The target is the Peptidase C39-like domain-containing protein from Phycicoccus sp. Soil803; the sequence shown may be one domain of it.

Target sequence: MAGKQQDQITSYYCGPAAVSEALAHLGISASQSTVATQLRTTGDGTAWSGVNANVSTAKTGYPVPDVLNYHLRNSSLRYYPVGYGSATSTVIANFKTRAVADISAADPVIGDAWETSSSAYHLVGHPRDRTIFHWYTMFGYSSSGSSITYEDSAHSSQVSWGSGVPEYSTLAATKLATINAGRGYVW

Starting minibinder sequence: QSSDKLDDLLDKLGLSKKQRDNIYRQAFVFHQAFVEYSKKGGNSKDFKSFLRFLKRNRRRILRKYGFDLDEFMRKYGFTDKDMVEFLRFLLRN

This is the structural model for those sequences.
Amino acid sequence: MAGKQQDQITSYYCGPAAVSEALAHLGISASQSTVATQLRTTGDGTAWSGVNANVSTAKTGYPVPDVLNYHLRNSSLRYYPVGYGSATSTVIANFKTRAVADISAADPVIGDAWETSSSAYHLVGHPRDRTIFHWYTMFGYSSSGSSITYEDSAHSSQVSWGSGVPEYSTLAATKLATINAGRGYVW
Amino acid sequence: QSSDKLDDLLDKLGLSKKQRDNIYRQAFVFHQAFVEYSKKGGNSKDFKSFLRFLKRNRRRILRKYGFDLDEFMRKYGFTDKDMVEFLRFLLRN
């Protein structure tokens, strides 16, 4: 898939930007502001779970897949959350398989990173000295899913460390699965 | 986005990097329980109410997830007030 990177329009819009980018890959135009309203994004960000999206379709307590599925309501394609506490070998294998399947069908995968000063791995260009929760859209792979390409909306003048963040980056799937631990991904 | 408030809270409690790692490994349970709370009509902006939900359901949560809320709070020195702030900073990001 060709990249659809967007700069997040506020410091707390990584969720709306990642969803808007994912919808663009799916051929659907939705602004970050529209998506933010649907996700119920606040100055605290976009919740992984426990928030019902502001949409007319099914609400599962996972706002990101609920908003994606609202926009997909006239098709058979549906997104599902996968949550996990740690990146076991089974979690990593399933993540690779699902990313290959989705991206091969031109369906992006959305991750929810949880980075800390103790994390072994970080998204490219992110500071390593603080806690960061970050939504991002994966749209490419190589080596049978062992390497994943993603777009990063934190490449933005609205993010204090954003000048060090590339628009597009590639990381090992094992690293991304580990970075998502505590939250998960949406496929 | 940076969660300075979460880091500040854990700094205030005097928690080491190892203790924070242990807390974070258990945090998956809070995300799962928050979905249950929301599905049962809980107000996702009311973290005092969510803490009461966790306490009312502590035996079921222990059975389902292997997570002991009372032991967790005692082990890391969380008061009820600290726990409410922790849950807010964790779950709204």
């Amino acid at each position: 898939m060709a990249g659809k990177q967007q700069d997040q329009i506020t410091s707390y819009y990584c969720g709306p930007a990642a969803v808007s980018e994912a919808l663009a890959h799916l051929g659907i135009s939705a602004s970050q502001s529209t998506v933010a309203t649907q996700l119920r994004t606040t100055g605290d960000g976009t919740a992984w779970s426990g928030v019902n999206a502001n949409v007319s379709t099914a609400k599962t307590g996972y706002p990101v897949p609920d908003v994606l599925n609202y926009h997909l309501r006239n098709s058979s394609l549906r997104y599902y959350p996968v949550g996990y506490g740690s990146a076991t070998s089974t979690v990593i294998a399933n993540f690779k398989t699902r990313a290959v399947a989705d991206i091969s069908a031109a369906d992006p995968v959305i991750g929810d990173a949880w980075e800390t000063s103790s994390s072994a791995y970080h998204l490219v260009g992110h500071p390593r000295d603080r806690t960061i929760f970050h939504w991002y859209t994966m749209f490419g792979y190589s080596s049978s899913g062992s390497s994943i390409t993603y777009e990063d909306s934190a490449h933005s003048s609205q993010v204090s460390w954003g000048s060090g963040v590339p628009e597009y980056s590639t990381l090992a799937a094992t690293k991304l699965a580990t970075i998502n631990a505590g939250r998960g991904y949406v496929w | 986005q940076s969660s300075d408030k979460l880091d500040d809270l854990l700094d205030k409690l005097g928690l080491s990097k190892k203790q924070r790692d242990n807390i974070y490994r258990q945090a998956f349970v809070f995300h799962q329980a928050f979905v249950e709370y929301s599905k049962k009509g809980g107000n996702s902006k009311d973290f005092k109410s969510f803490l009461r939900f966790l306490k009312r359901n502590r035996r079921r949560i222990l059975r389902k997830y292997g997570f002991d809320l009372d032991e967790f709070m005692r082990k890391y020195g969380f008061t009820d007030k600290d726990m409410v702030e922790f849950l807010r900073f964790l779950l709204r990001n």

The structures and the binding effects described here are all computational predictions; no experimental measurement was used.

Trial 1 starts from the starting design, which serves as the first baseline. It carries two mutations, F28Y in helix 2 and L91V in helix 5. The binder's F28 packs against target residues G83, Y84 and G85, while L91 only grazes A47 and S49. What happens when F28 gains a hydroxyl group and L91 loses a little bulk?

Prediction: the pair is predicted to diminish binding greatly, so the baseline stays as it is. Neither Y28 nor V91 settles into a reliably modelled position, so the contacts cannot explain the loss. One possibility is that the added polar group suits this packed spot poorly, but the two mutations are not separated here.

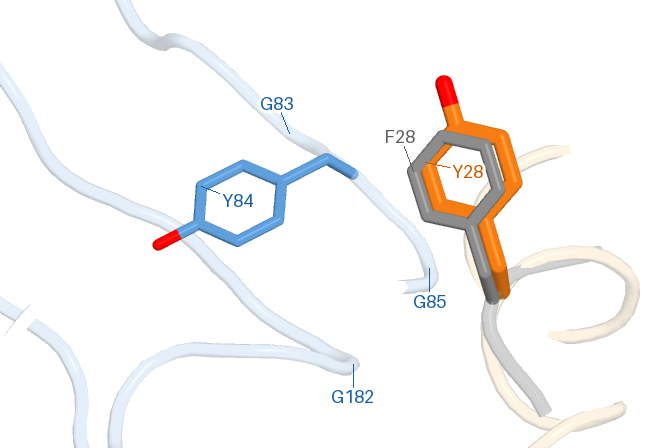
Close-up of F28Y near target residues G83, Y84, G85 and G182, with the old side chain in gray, the new one in orange and the target in blue. Each close-up shows one of several predicted models, with close polar atoms joined by dashes; a bond that most other predictions lack is treated as absent in the text.

Trial 2 makes a single mutation, S38Q, in helix 2. In the baseline, the side chain of S38 hydrogen-bonds to the backbone of the target's G50 and also rests against that glycine. Does a longer side chain, still polar, serve this spot better or worse?

Prediction: S38Q is predicted to diminish binding, and the baseline is kept. Q38 still touches G50 and gains a hydrogen bond to the target's N52, but the bond to the G50 backbone is gone. The extra length probably fits less comfortably beside G50, and the new bond does not appear to compensate.

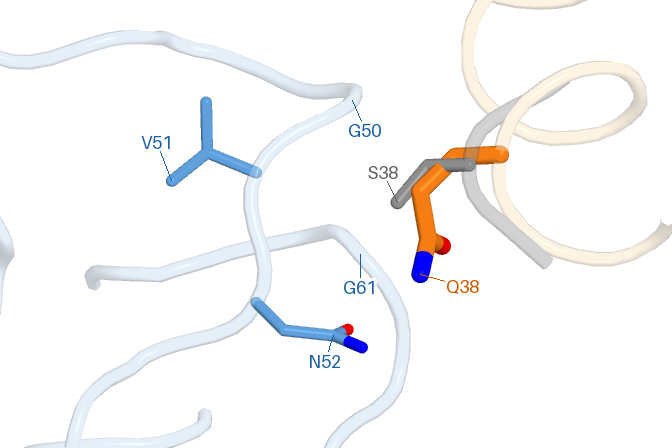
Close-up of S38Q near target residues G50, V51, N52 and G61.

Trial 3 joins F28W + L90E. F28 is the helix 2 residue that packs on G83, Y84 and G85 of the target. L90, in helix 5, packs on the target's W114 and F133, and its backbone hydrogen-bonds to R183. Can a larger aromatic ring and a new negative charge improve on these two?

Prediction: together they are predicted to diminish binding by a wide margin, and the baseline does not change. W28 covers Y84, G85 and G182 but leaves G83. E90 forms a salt bridge with R183 and still meets W114, yet it no longer packs on F133. A charged group is likely a poor replacement for leucine beside an aromatic residue, though the loss cannot be assigned to either mutation alone.

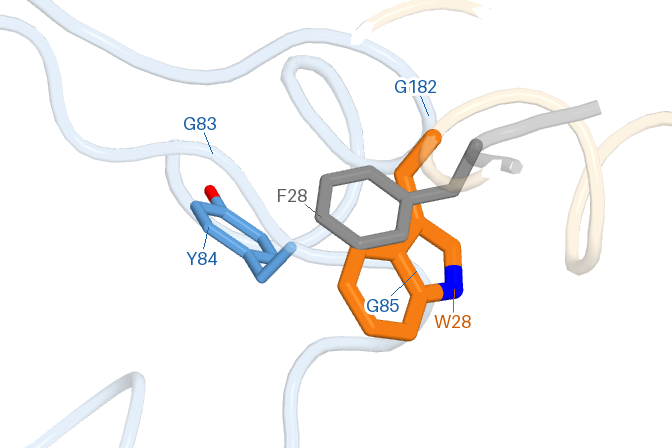
Close-up of F28W near target residues G83, Y84, G85 and G182.

Trial 4 changes the end of the binder with R92L + N93L. R92, in helix 5, packs against the target's D44. N93, the last residue, packs on F133 and hydrogen-bonds through its backbone to R183. Would two nonpolar leucines hold this edge more firmly?

Prediction: binding is again predicted to diminish greatly, so the baseline carries on unchanged. L92 makes only glancing contact with the target, around D44 to A47 and V51. L93 packs on D44 and F133 but loses the backbone bond to R183, and the binder's neighboring L90 loses its packing on F133. One likely factor is charge: arginine can complement the negative D44, and leucine cannot.

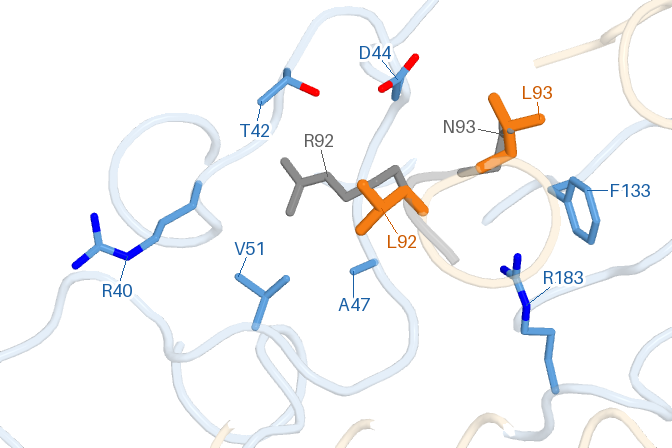
Close-up of N93L and R92L near target residues R40, T42, D44, A47, V51, F133 and R183.

Trial 5 returns to position 38 with S38N. The baseline serine hydrogen-bonds to the backbone of the target's G50 and packs on it. Asparagine is larger than serine but one carbon shorter than glutamine. Is that a useful middle size?

Prediction: S38N is predicted to boost binding, and the design carrying N38 becomes the new baseline. The contacts do not account for the gain, since N38 packs on G50 but is not seen keeping the serine's hydrogen bond. A compact polar side chain may simply suit this place.

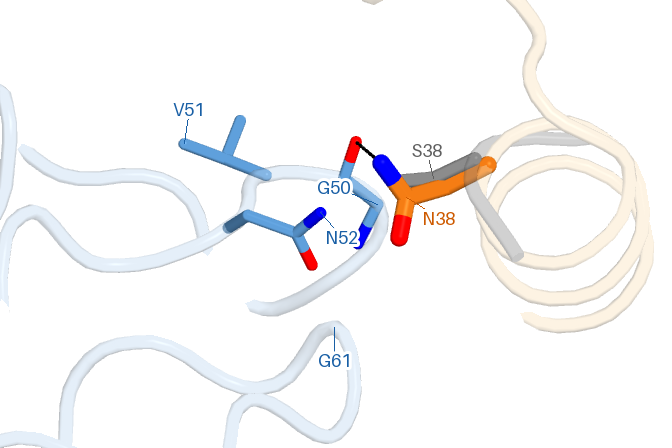
Close-up of S38N near target residues G50, V51, N52 and G61.

Trial 6 tests L91A on its own. In helix 5 of the baseline, L91 makes only slight contact with the target's A47 and S49. If a residue touches the target so little, does trimming it to alanine matter?

Prediction: it does, with L91A predicted to diminish binding greatly; the baseline keeps its leucine. A91 has no reliably modelled placement, and the slight contacts of L91 are too few to explain so large an effect. Leucine's nonpolar bulk may matter more inside the binder than against the target, but that is only an inference.

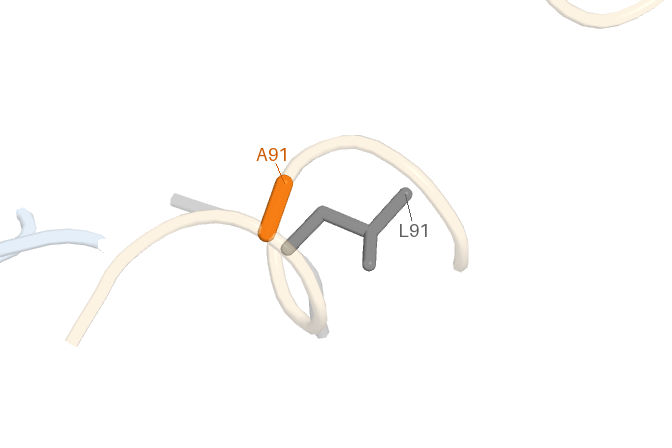
Close-up of L91A, with no target residue close enough to be drawn.

Trial 7 places a negative charge in helix 2 with H31D. The baseline H31 is busy: it packs on the target's W48, W114 and R183, its side chain hydrogen-bonds to R183 and to the backbone of G182, and its own backbone bonds to S49. Can aspartate take over by pairing with the positive R183?

Prediction: H31D is predicted to diminish binding by a large amount, and H31 remains in the baseline. The salt bridge with R183 does form, and the backbone bond to S49 survives. However, D31 loses the bond to G182 and the packing on W114 and R183. The shorter side chain probably cannot cover as much of the target, and one charge pair does not make up for that.

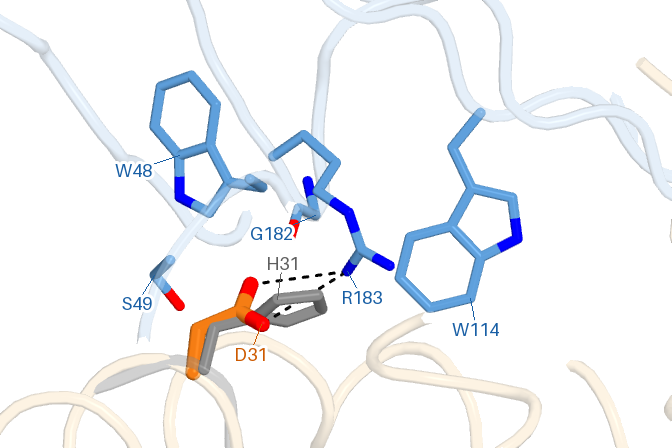
Close-up of H31D near target residues W48, S49, W114, G182 and R183.

Trial 8 combines H31Q + F34Y, both in helix 2. H31 has the contacts just described, and F34 packs on the target's G50. Glutamine is polar and uncharged, and tyrosine adds a hydroxyl to the ring. Does this gentler pair hold the site?

Prediction: binding is predicted to stay about the same, and the baseline is not replaced. Q31 keeps the hydrogen bonds to S49, G182 and R183 but drops the packing on W48, W114 and R183. Y34 touches S49 as well as G50, while the binder's S44 loses its bond to the G50 backbone. Gains and losses may cancel, though the pair does not show what each mutation contributes.

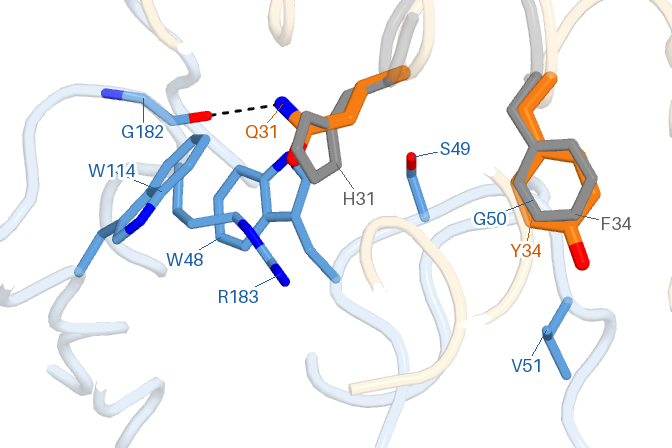
Close-up of H31Q and F34Y near target residues W48, S49, G50, V51, W114, G182 and R183.

Trial 9 cuts a large aromatic side chain down with Y24A. Y24, in helix 2, packs on the target's W114 and T116. How much does the interface depend on that ring?

Prediction: little, it seems, as Y24A is predicted to leave binding roughly unchanged. The baseline retains Y24. A24 still meets W114 but not T116, and the binder's Q32 picks up a hydrogen bond to the target's Y62. That new bond may offset part of the lost packing.

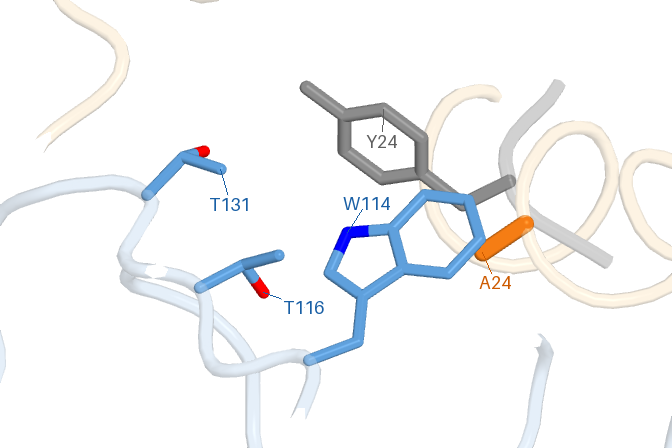
Close-up of Y24A near target residues W114, T116 and T131.

Trial 10 pairs K17N + N38V in helix 2. K17 packs on the target's S118, and N38 packs on G50. What follows when the first loses its charge and the second its polarity?

Prediction: the pair is predicted to diminish binding, so both original residues stay in the baseline. N17 still packs on S118 and V38 on G50, so the direct contacts look much alike. Elsewhere, the binder's S44 loses its bond to the G50 backbone, and the salt bridge to the target's D44 passes from R88 to R92. Valine's lack of polarity may count against it at position 38, but K17N could also contribute.

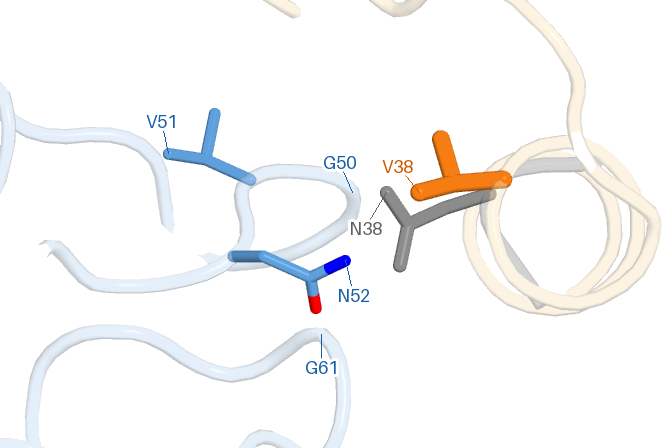
Close-up of N38V near target residues G50, V51, N52 and G61.

Trial 11 brings together L6N + Y24M. L6, in helix 1, packs on the target's F133, and Y24 packs on W114 and T116. Can a polar residue at 6 and a flexible nonpolar one at 24 do the same work?

Prediction: this combination is predicted to diminish binding greatly, and the baseline stands. N6 has no lasting contact with the target, and M24 keeps only W114. A new salt bridge between the binder's D4 and the target's R130 does not rescue the design, which also loses packing from Q1 to Y12 and from S3 to F133. Polar asparagine is likely a poor stand-in for leucine beside F133, although the trial does not isolate it.

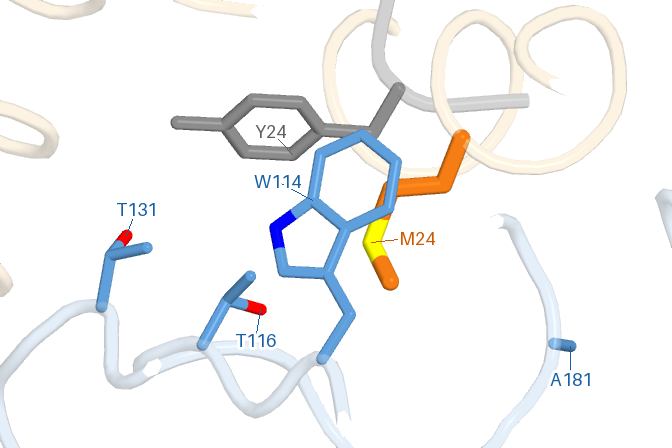
Close-up of Y24M near target residues W114, T116, T131 and A181.

Trial 12 makes S3A + L6F near the start of the binder. S3 shares a backbone-to-backbone hydrogen bond with the target's T131 and packs on T131 and F133, while L6 packs on F133. Does a smaller residue at 3 and a larger, aromatic one at 6 improve the fit?

Prediction: the two mutations together are predicted to boost binding, and the design with A3, F6 and N38 becomes the new baseline. A3 preserves every contact of S3, which suggests the serine hydroxyl is not essential. F6 packs on T131 rather than F133. The broader nonpolar ring may help, but the credit belongs to the pair.

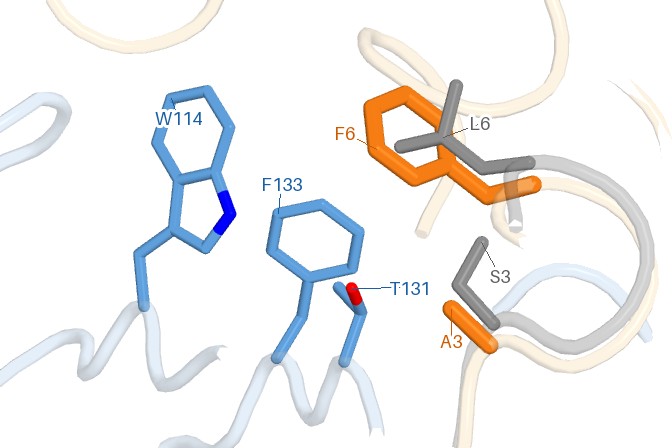
Close-up of S3A and L6F near target residues W114, T131 and F133.

Trial 13 looks at K18S in helix 2. K18 has no steady contact with the target. Does exchanging its long, positive side chain for a small, neutral one change anything?

Prediction: no clear change in binding is predicted, and K18 stays in the baseline. S18 makes no steady contact either, which fits a position away from the interface.

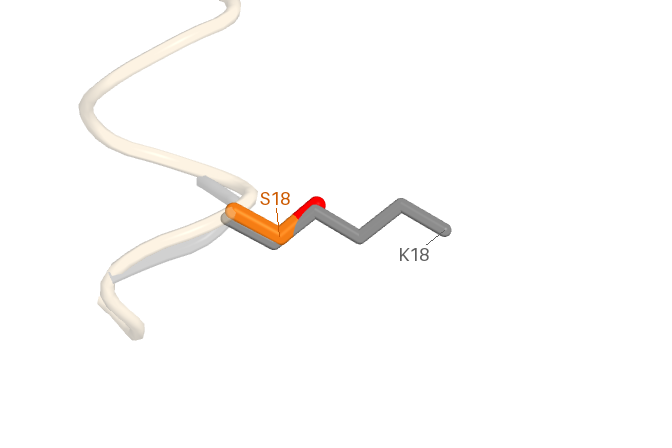
Close-up of K18S, with no target residue close enough to be drawn.

Trial 14 tries D7N, a near-equal swap in size that removes a negative charge. D7, in helix 1, hydrogen-bonds to both the side chain and the backbone of the target's T131 and packs on it. Is the shape enough, or does the charge matter?

Prediction: D7N is predicted to diminish binding greatly, so the baseline keeps D7. N7 retains a hydrogen bond to T131 but loses the one to its backbone, along with the packing. Because the two residues are so similar in size, the missing charge is the likeliest cause.

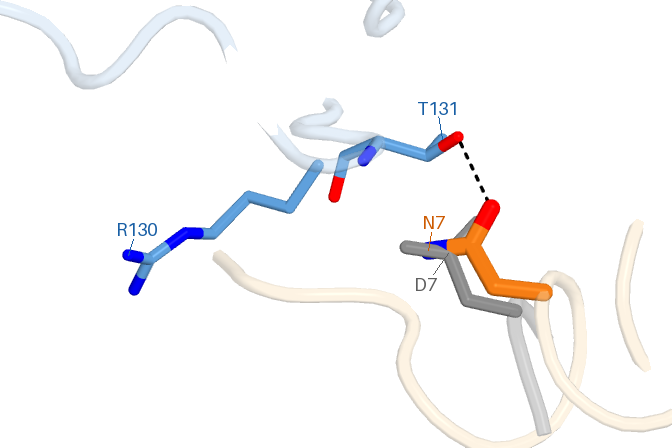
Close-up of D7N near target residues R130 and T131.

Trial 15 lengthens the binder's last residue with N93Q. In the baseline, N93 packs on the target's F133. Does one more carbon, with the same polar group, alter the result?

Prediction: binding is predicted to hold about level, and N93 is retained. Q93 packs on F133 just as N93 does, so the similar result agrees with the similar contact.

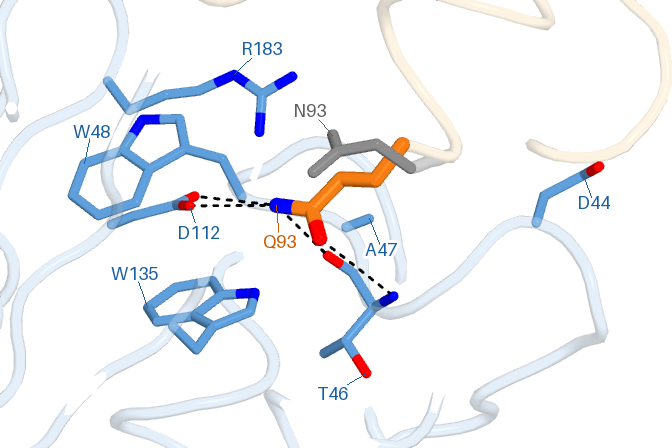
Close-up of N93Q near target residues D44, T46, A47, W48, D112, W135 and R183.

Trial 16 sets Y24A beside a second helix 2 mutation, Q32K. Y24 packs on the target's W114 and T116, whereas Q32 has no steady contact in this baseline. What does a positive charge at 32 add once the ring at 24 is gone?

Prediction: the pair is predicted to diminish binding, and the baseline does not move. A24 keeps W114, and K32 comes only lightly against Y62. The binder's R92 also loses its bond to the backbone of the target's R40. Since Y24A alone makes little difference in an earlier baseline, K32 is a suspect, though not a proven one.

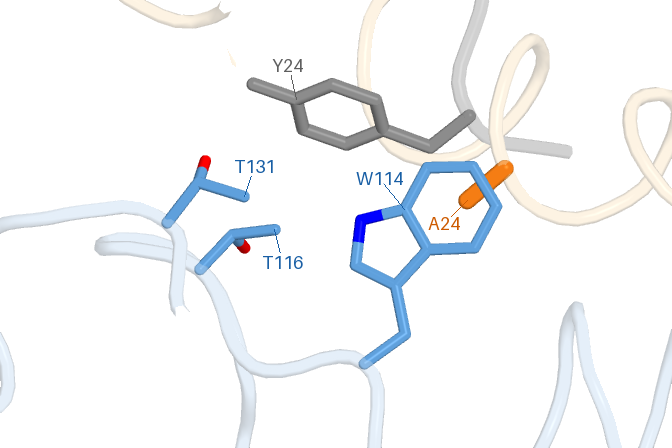
Close-up of Y24A near target residues W114, T116 and T131.

Trial 17 revisits the binder's end with R92W + N93I. R92 packs on the target's D44, and its side chain hydrogen-bonds to the backbone of R40; N93 packs on F133. Could an aromatic ring and a branched nonpolar residue grip better?

Prediction: they are predicted to diminish binding, and R92 and N93 remain. W92 packs on T42 and V51, and the backbones of both new residues gain hydrogen bonds, to T46 from W92 and to D44 and R183 from I93. Even so, the design fares worse, perhaps because the positive charge beside D44 is lost.

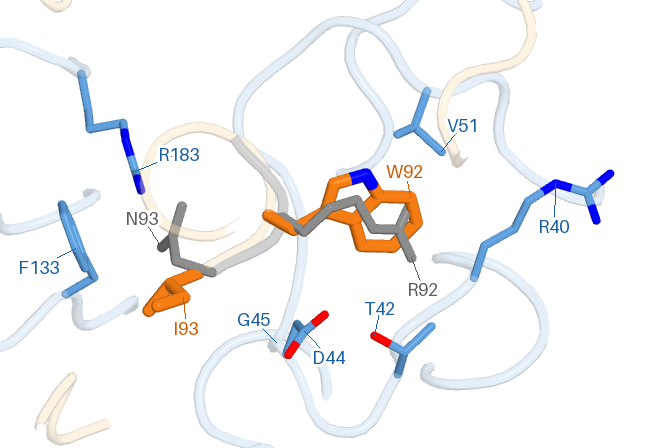
Close-up of R92W and N93I near target residues R40, T42, D44, G45, V51, F133 and R183.

The overall best is therefore the baseline from trial 12, which differs from the start by S3A, L6F and S38N and is predicted to bind far better than it.

Final minibinder sequence: QSADKFDDLLDKLGLSKKQRDNIYRQAFVFHQAFVEYNKKGGNSKDFKSFLRFLKRNRRRILRKYGFDLDEFMRKYGFTDKDMVEFLRFLLRN

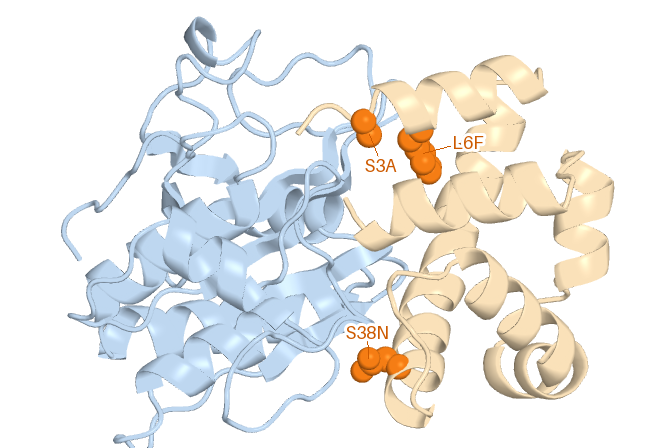
The whole final complex, with the target in pale blue, the binder in pale orange and the side chains that differ from the start as orange spheres.

For this target, the predictions favor a binder with a nonpolar helix 1 residue at position 6, where phenylalanine does well alongside A3, and a negative aspartate at 7 to hold T131. In helix 2, position 28 seems to want phenylalanine against G83, Y84 and G85, as tyrosine and tryptophan both appear in much weaker pairs. Position 31 needs a side chain that reaches G182 and R183: histidine does this, glutamine seems tolerable, and aspartate is best avoided. Position 38, beside G50, favors compact, polar asparagine over serine or the longer glutamine, with valine doubtful.

In helix 5, leucine at 91 is worth keeping despite its slight contacts, and leucine at 90 suits W114 and F133. Arginine at 92 suits the negative D44, and both pairs that replace it with a nonpolar residue do worse. Positions 18, 24 and 93 look more forgiving, each accepting at least one single mutation with little change. The broader caution is that a new salt bridge or hydrogen bond is not enough if it costs established packing or a well-placed charge.